# Side-chain replacements in a minibinder against an ASCH domain-containing protein

The starting design is a 63-residue minibinder that rests its C-terminal tail, an early loop, a strand and parts of two helices against an ASCH domain-containing protein from Actinomycetes. All structures and binding effects described here are computed, not measured.

Target sequence (possibly one domain of the protein): MDQSEQQHEIEVFWELAKVKAKLNRFEVYAGVNARSALIPPAWAFGATPEQADSLLALVLDGIKTGTAGALWDYEVENEPVPEPGTLSIILDGAGHPRALIETTAVSVVPFHEVDADFAAAEGEDDRSLASWRRIHQKFFTEVADHDRGFHLDMPVVCERFRLLYPTRRNA

Starting design: MEIEIIKNEDGFPTNLTLYTKNGKTLTEWIPGVSLRPVKKELDPEEFEEFKEFYKEYFHPLRL

A model of the two together, with the target as the first chain:
């Protein structure tokens, strides 16, 4: 398909990230090293190029260490919920690979039960729970693959992660 | 329905344009397109076709 240039850049990024994050020193890395020929999935935060760039910048600055999505979207797309050890390549708004992250914790909680510690980890706006609720209610209302709409009881996949590459000094 | 993939200067796919049976066009950013705005513009048969094509391009949307 016509993704060959992007895929090549992702492959080059992955090879460098593995070396720089010292992943080649872990022979069985959460069961993934035996299959390290498989490149981690590449995706972008948000629903617009501008959101992707701004949220990625928060990750690169060490401010954003959490992300949230609707469990119902994972179900509709038949996508497994990430688990600790899952690797992801984060794209910018133009589709260039810019960060390698590792999932460190996952919880699925009703929207209204997302707590202030997680909201702060997402790093958006003033990092408050009130801001998190406003932003995510808008997002889940306007941007969703599922067709159930927004509900206070909707299950939210709350993912914590750490930035493996680049390091803040290499950003 | 027809789908056109739009690429940036580096040759990366960045947007898609839908041409619906009713002659409407929708242009959406590929990594972050929500299915719901698209669903509003397509009949049910077109939407299921779009879902199948679309699932190859991105993952569940996250902030």

In the binder's tail, Arg62 forms a salt bridge with target Glu159, and Leu63 lies against target Leu55, His136 and Phe139. Binder Trp29 covers a patch that includes target Ala44, Pro49 and Gly93, while binder Phe12 meets the target's N-terminal helix and His96. The binder's first helix sits by the target loop around Asp145. Each variant is made from, and compared with, the best design so far, called the incumbent.

1. The predicted grip of the p.Arg62Tyr variant on the target loosens. Binder Arg62 touches target Trp43 and Ala68, hydrogen-bonds to Tyr74 and pairs with Glu159. Tyrosine is neutral and cannot form that salt bridge, a plausible cause of the loss, although the variant cannot be placed reliably on the target.

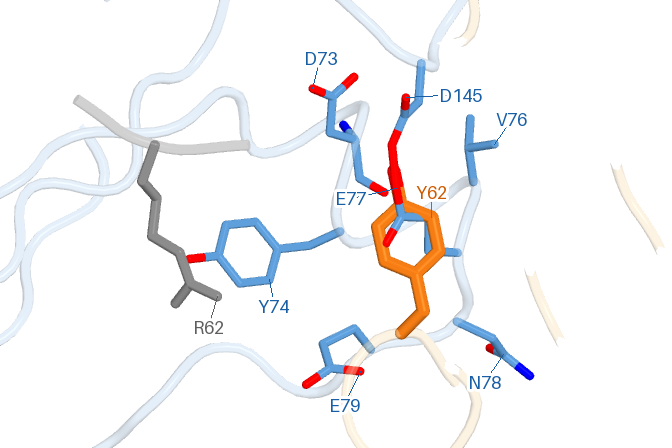
The p.Arg62Tyr variant laid onto the incumbent's pose, with the old side chain gray, the new one orange and target residues, including Tyr74, Glu77 and Glu79, blue. Here and below, any dashes link polar atoms that lie close in one sampled model; a bond that most other predictions lack is treated as absent in the text.

2. All told, the p.Leu63Val variant is predicted to bind the target about as well as the incumbent. Valine retains the packing against target Leu55, His136 and Phe139, and its backbone still hydrogen-bonds to Lys64, Thr67 and Ala68. This smaller hydrophobic residue appears sufficient, but with nothing gained, leucine stays.

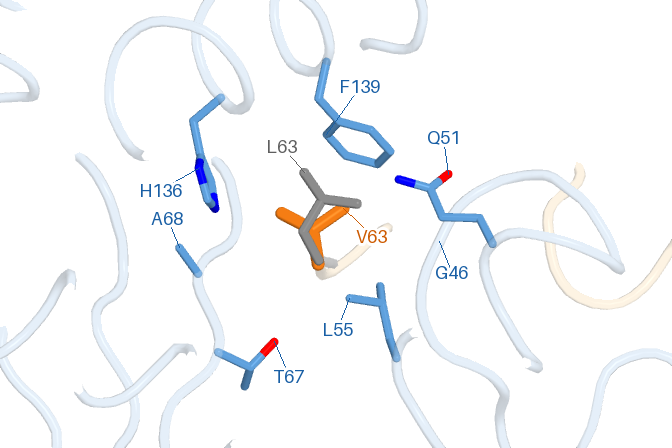
The p.Leu63Val replacement with target Leu55, His136 and Phe139.

3. As far as predicted binding goes, p.Phe12Asn with p.Arg62Val is detrimental. Asparagine replaces a ring that lies against target Glu5, Gln6, Glu9, Gly95 and His96, and valine has neither the reach nor the charge to engage target Glu159. No dependable pose emerges, and either loss could be responsible.

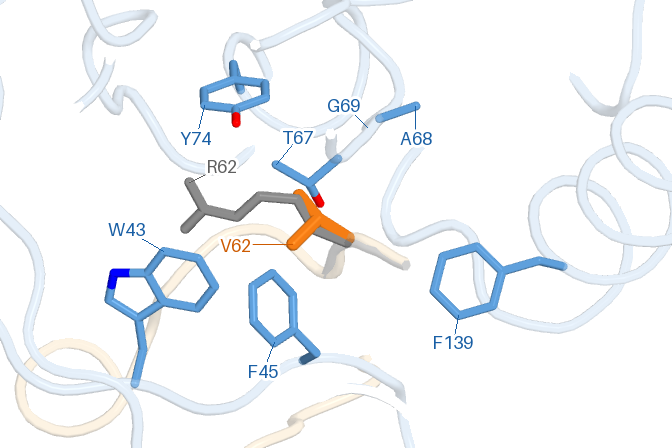
The p.Arg62Val replacement with target Trp43, Ala68 and Tyr74.

4. Set against the incumbent, p.Leu35Gly is predicted to bind worse. Binder Leu35 leans on target Asp145 and hydrogen-bonds to it through the backbone. The variant's placement is uncertain, but glycine offers no side chain for packing and may also destabilize the helix that presents this backbone.

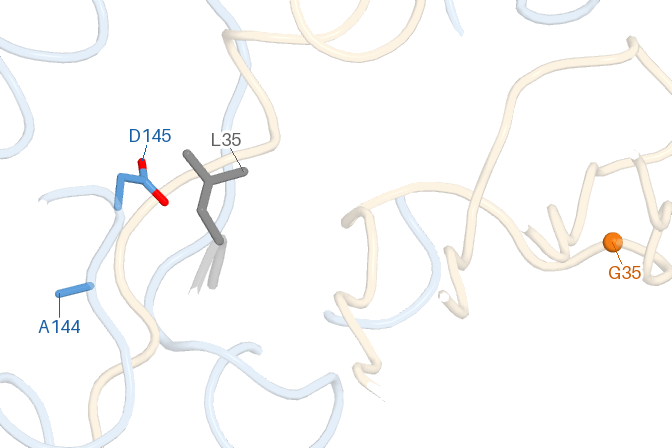
The p.Leu35Gly variant laid onto the incumbent's pose, beside target Ala144 and Asp145.

5. Swapped into the incumbent, p.Phe58Tyr greatly boosts predicted binding. Phenylalanine only grazes target Glu77, whereas tyrosine packs against Glu77 and Asp145 and hydrogen-bonds to the latter. The added hydroxyl probably suits this acidic surface by giving the ring a hydrogen-bond donor. Binder Pro60 loses its own contact with target Glu77, but the variant becomes the incumbent.

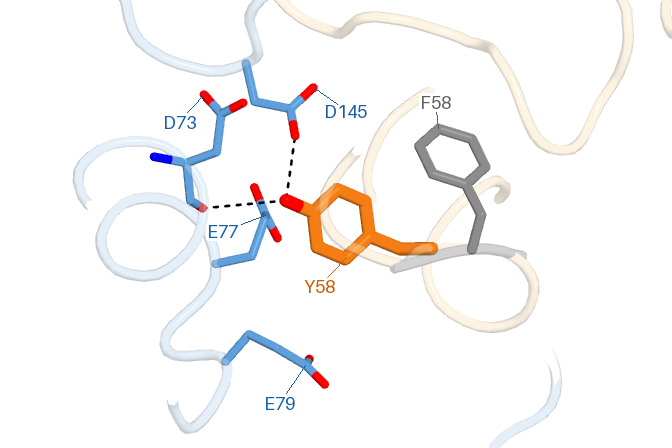
The p.Phe58Tyr replacement with target Glu77, Glu79 and Asp145.

6. The modelled grip of the variant combining p.His59Tyr and p.Leu61Pro loosens sharply. Tyrosine still meets target Trp43, and proline keeps leucine's contacts with target Phe139 and Val143 while adding Asp73 and Asp145. Farther off, binder Lys7 loses a salt bridge to target Asp2. Proline may constrain the tail unfavorably, but neither replacement is tested alone.

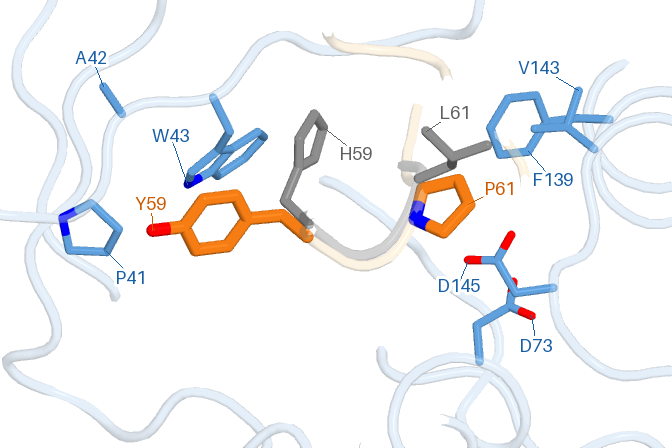
The p.Leu61Pro and p.His59Tyr replacements with target Trp43, Asp73, Phe139 and Val143.

7. All told, the variant with p.Ser34Glu and p.Leu63Ala is expected to bind far more weakly, and it finds no convincing pose. Binder Ser34 touches target Val143 and hydrogen-bonds to the Ala144 backbone, so glutamate would bring negative charge toward an acidic loop. Alanine may be too small to reach leucine's partners, target Leu55, His136 and Phe139. The two effects cannot be separated.

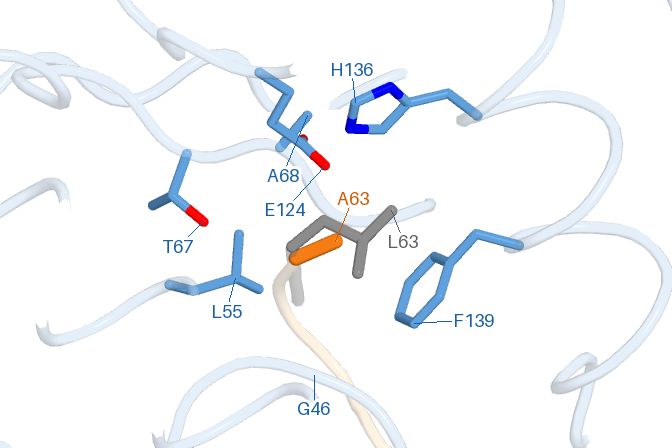
The p.Leu63Ala replacement with target Leu55, His136 and Phe139.

8. As far as computed binding goes, p.Arg36Glu with p.Pro60Asp is highly detrimental. Binder Arg36 hydrogen-bonds to the target backbone at Thr141 and Ala144, and binder Pro60 rests on target Tyr74 and Glu79. Both replacements put carboxylates near acidic target residues, so repulsion is plausible, though there is no trustworthy pose to confirm it.

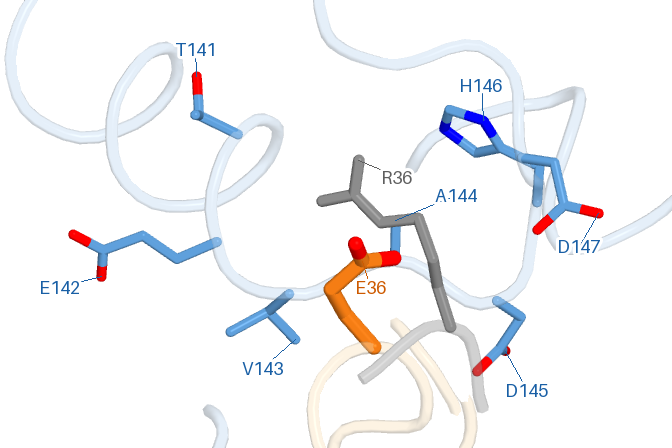
The p.Arg36Glu replacement laid onto the incumbent's pose, beside target Thr141 through Asp147.

9. Relative to the incumbent, p.Ser34Lys with p.Arg62Glu is predicted to bind worse. Lysine keeps the contact with target Val143 but lacks serine's hydrogen bond to Ala144. Glutamate preserves arginine's packing and hydrogen-bonds to target Thr67 and Tyr74, yet it faces Glu159 with a like charge. The lost salt bridge fits the earlier results at binder position 62, although lysine may contribute.

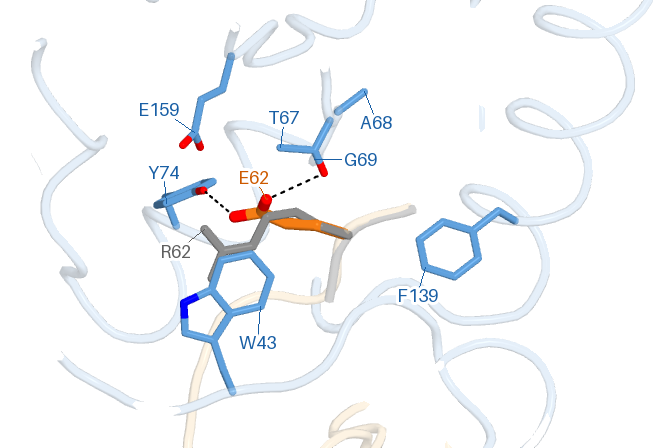
The p.Arg62Glu replacement with target Trp43, Thr67, Tyr74 and Glu159.

10. Swapped into the incumbent, p.Phe12Lys severely impairs predicted binding. The phenyl ring spans the target's N-terminal helix and its Gly95 and His96, whereas the lysine variant has no well-defined placement. A flexible, charged side chain is probably a poor substitute for nonpolar packing here, even with target Glu5 and Glu9 nearby.

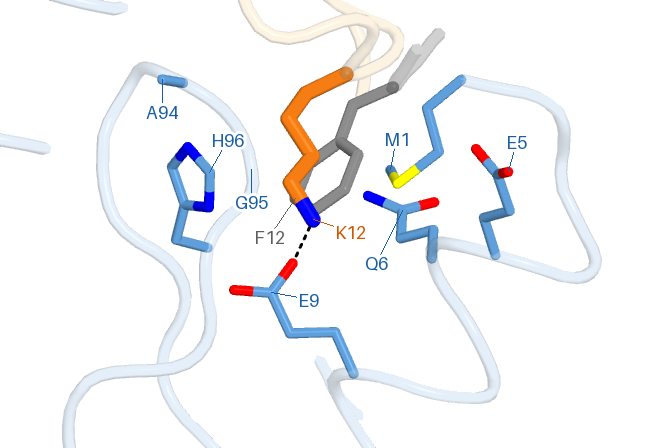
The p.Phe12Lys replacement with target Glu5, Gln6, Glu9 and His96.

11. The predicted grip of the p.Ile5Tyr variant loosens greatly. Binder Ile5, in the first strand, only brushes target Asp2, so lost contact hardly explains the result, and the variant cannot be positioned with confidence. The larger ring may disturb the binder's own fold.

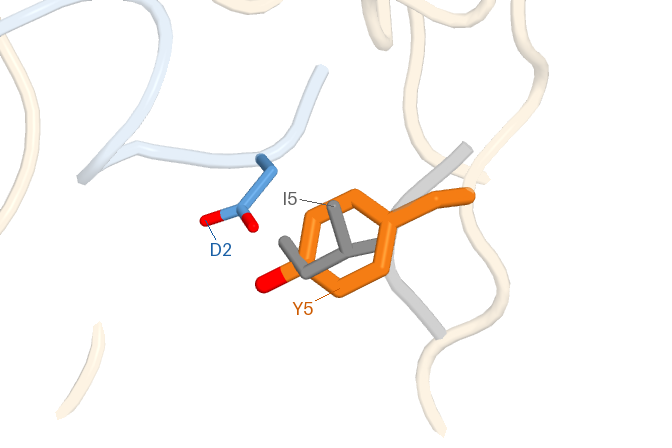
The p.Ile5Tyr replacement with target Asp2.

12. All told, the variant with p.Phe12Ile and p.Ser34Met is predicted to bind more strongly. Isoleucine retains target Gln6, Gly95 and His96 while releasing Glu5 and Glu9. Methionine lies on target Val143 without serine's hydrogen bond. Nearby, binder Arg36 trades its hydrogen bond to target Thr141 for a backbone bond to Asp145 and contact with His146, while binder Tyr58 loses its packing against target Asp145. Nonpolar side chains seem to suit both sites, but neither can be credited alone. Both are carried into the new incumbent.

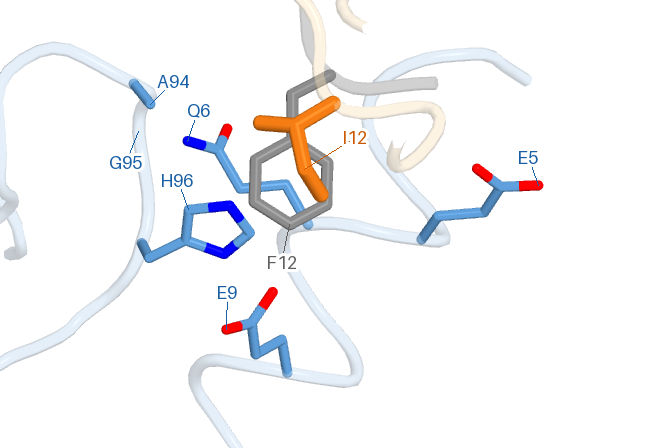
The p.Phe12Ile replacement with target Gln6, Gly95 and His96.

13. As far as modelled binding goes, p.Leu63Ile is strongly detrimental. Isoleucine keeps leucine's contacts and adds target Glu124, but binder His59 loses its hydrogen bond to the target Ala44 backbone, and binder Arg62 parts from target Thr67. The altered shape may displace the tail. Branching near the backbone cannot be the whole reason, since valine is tolerated.

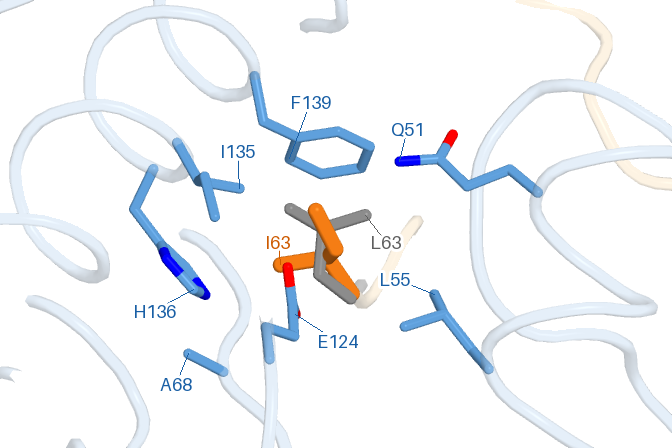
The p.Leu63Ile replacement with target Leu55, Glu124, His136 and Phe139.

14. Compared with the incumbent, p.Lys39Arg is roughly equivalent in predicted binding. Although binder Lys39 pairs with target Asp147 in the starting design, neither lysine nor arginine holds a lasting contact in this background. The exchange conserves charge, adds nothing evident and is not retained.

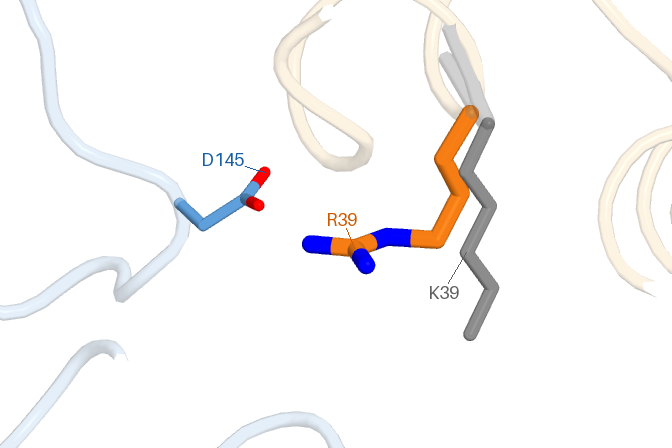
The p.Lys39Arg replacement with target Asp145.

15. Introduced into the incumbent, p.Asn15Asp greatly impairs computed binding. Neither side chain consistently touches the target, yet the pose shifts. Binder Trp29 leaves target Ala44 and Ala47, binder Gly32 and Val33 engage that same Ala44, and binder Asn8 loses its hydrogen bond to target Ala94. The new charge presumably acts indirectly, perhaps through the binder's sheet.

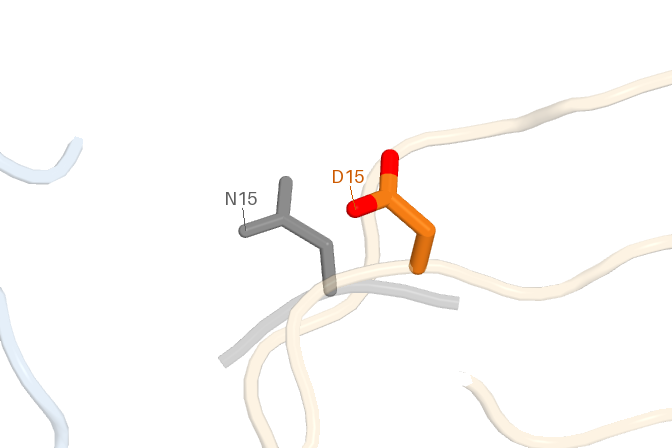
The p.Asn15Asp replacement, with no target residue close enough to be drawn.

16. The expected grip of the variant combining p.Thr27Asp and p.Leu63Ile loosens sharply. Binder position 27 has no persistent target contact before or after, and isoleucine retains leucine's partners. However, binder His59 again loses its bond to target Ala44, binder Arg36 its backbone bond to target Asp145, and binder Lys51 its salt bridge to target Glu77. Given variant 13, isoleucine could account for the decline, leaving the effect of aspartate unknown.

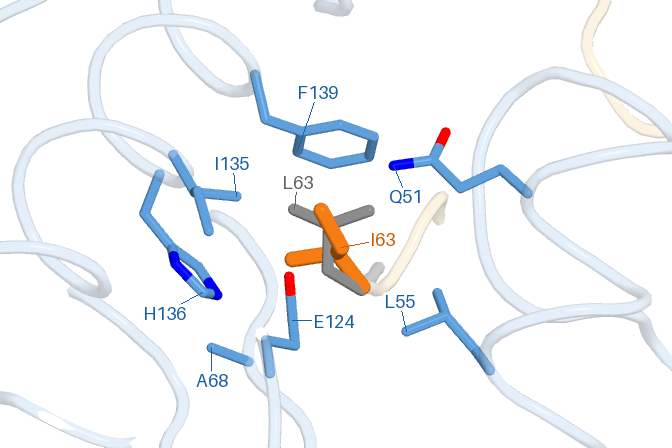
The p.Leu63Ile replacement with target Gln51, Leu55, His136 and Phe139.

17. All told, the p.His59Asn variant is predicted to bind more weakly. Asparagine still meets target Trp43 but does not reproduce histidine's hydrogen bond to the Ala44 backbone. Although polar, it is probably too short to do both.

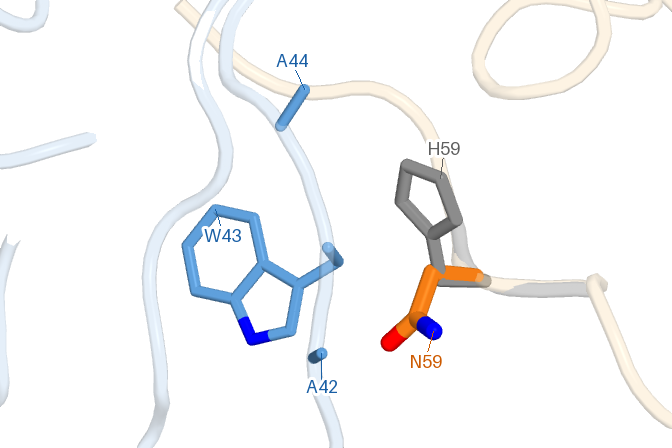
The p.His59Asn replacement with target Ala42, Trp43 and Ala44.

18. As far as predicted binding goes, p.Leu61Phe is severely detrimental. Leucine sits against target Val143, whereas phenylalanine merely skims target residues including Ala68, Asp73 and Phe139. Binder Leu35 and Lys51 also lose hold of target Glu77, and binder Tyr58 of target Glu79. The rigid ring appears to fit poorly and to unsettle its neighbors.

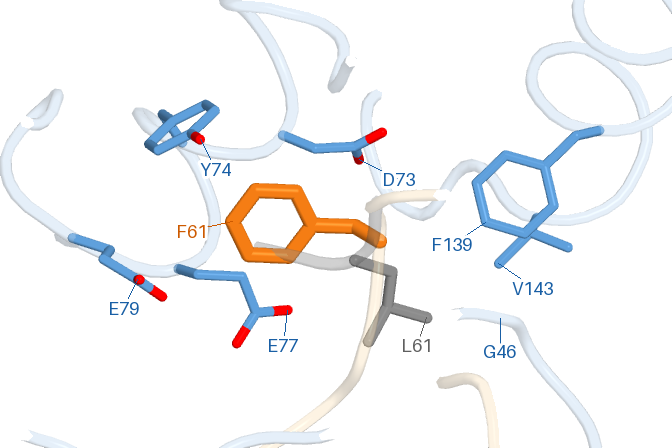
The p.Leu61Phe replacement with target Asp73, Phe139 and Val143.

The best design overall is variant 12, which carries p.Phe12Ile, p.Ser34Met and p.Phe58Tyr. It is predicted to bind far better than the starting design, and its interface is modelled with confidence.

Final design: MEIEIIKNEDGIPTNLTLYTKNGKTLTEWIPGVMLRPVKKELDPEEFEEFKEFYKEYYHPLRL

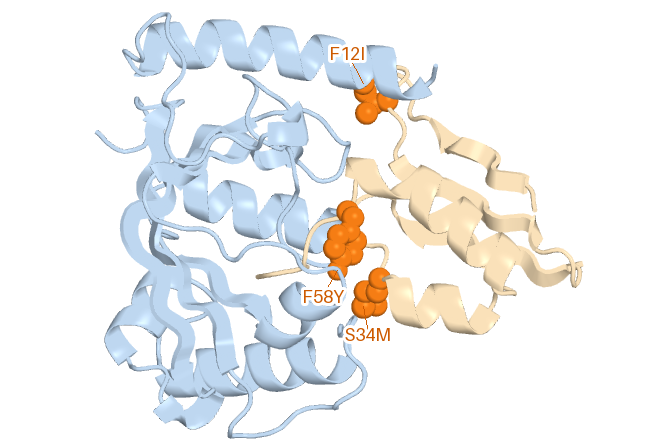
The whole final complex, with the target pale blue, the binder pale orange and the side chains that differ from the start as orange spheres.

Against this target, the predictions favor a closely fitted binder tail. Tyrosine at position 58, hydrogen-bonded to target Asp145, gives the clearest gain. Histidine at 59 reaches the target Ala44 backbone, leucine at 61 fits against target Val143, and arginine at 62 pairs with target Glu159. Position 63 accepts leucine or valine against target Leu55, His136 and Phe139. Outside the tail, the predictions favor binder Ile12 and Met34 as a pair, with Leu35 and Arg36 along the target's acidic Asp145 loop. Binder Trp29 also makes broad contact, although no variant tests it.

The predictions disfavor removing the positive charge at binder position 62, as well as lysine at 12, glycine at 35, asparagine at 59, phenylalanine at 61 and isoleucine at 63. Every variant that adds an acidic residue fares worse, although only p.Asn15Asp does so in isolation. That replacement and p.Ile5Tyr also suggest caution with binder strand residues that scarcely meet the target.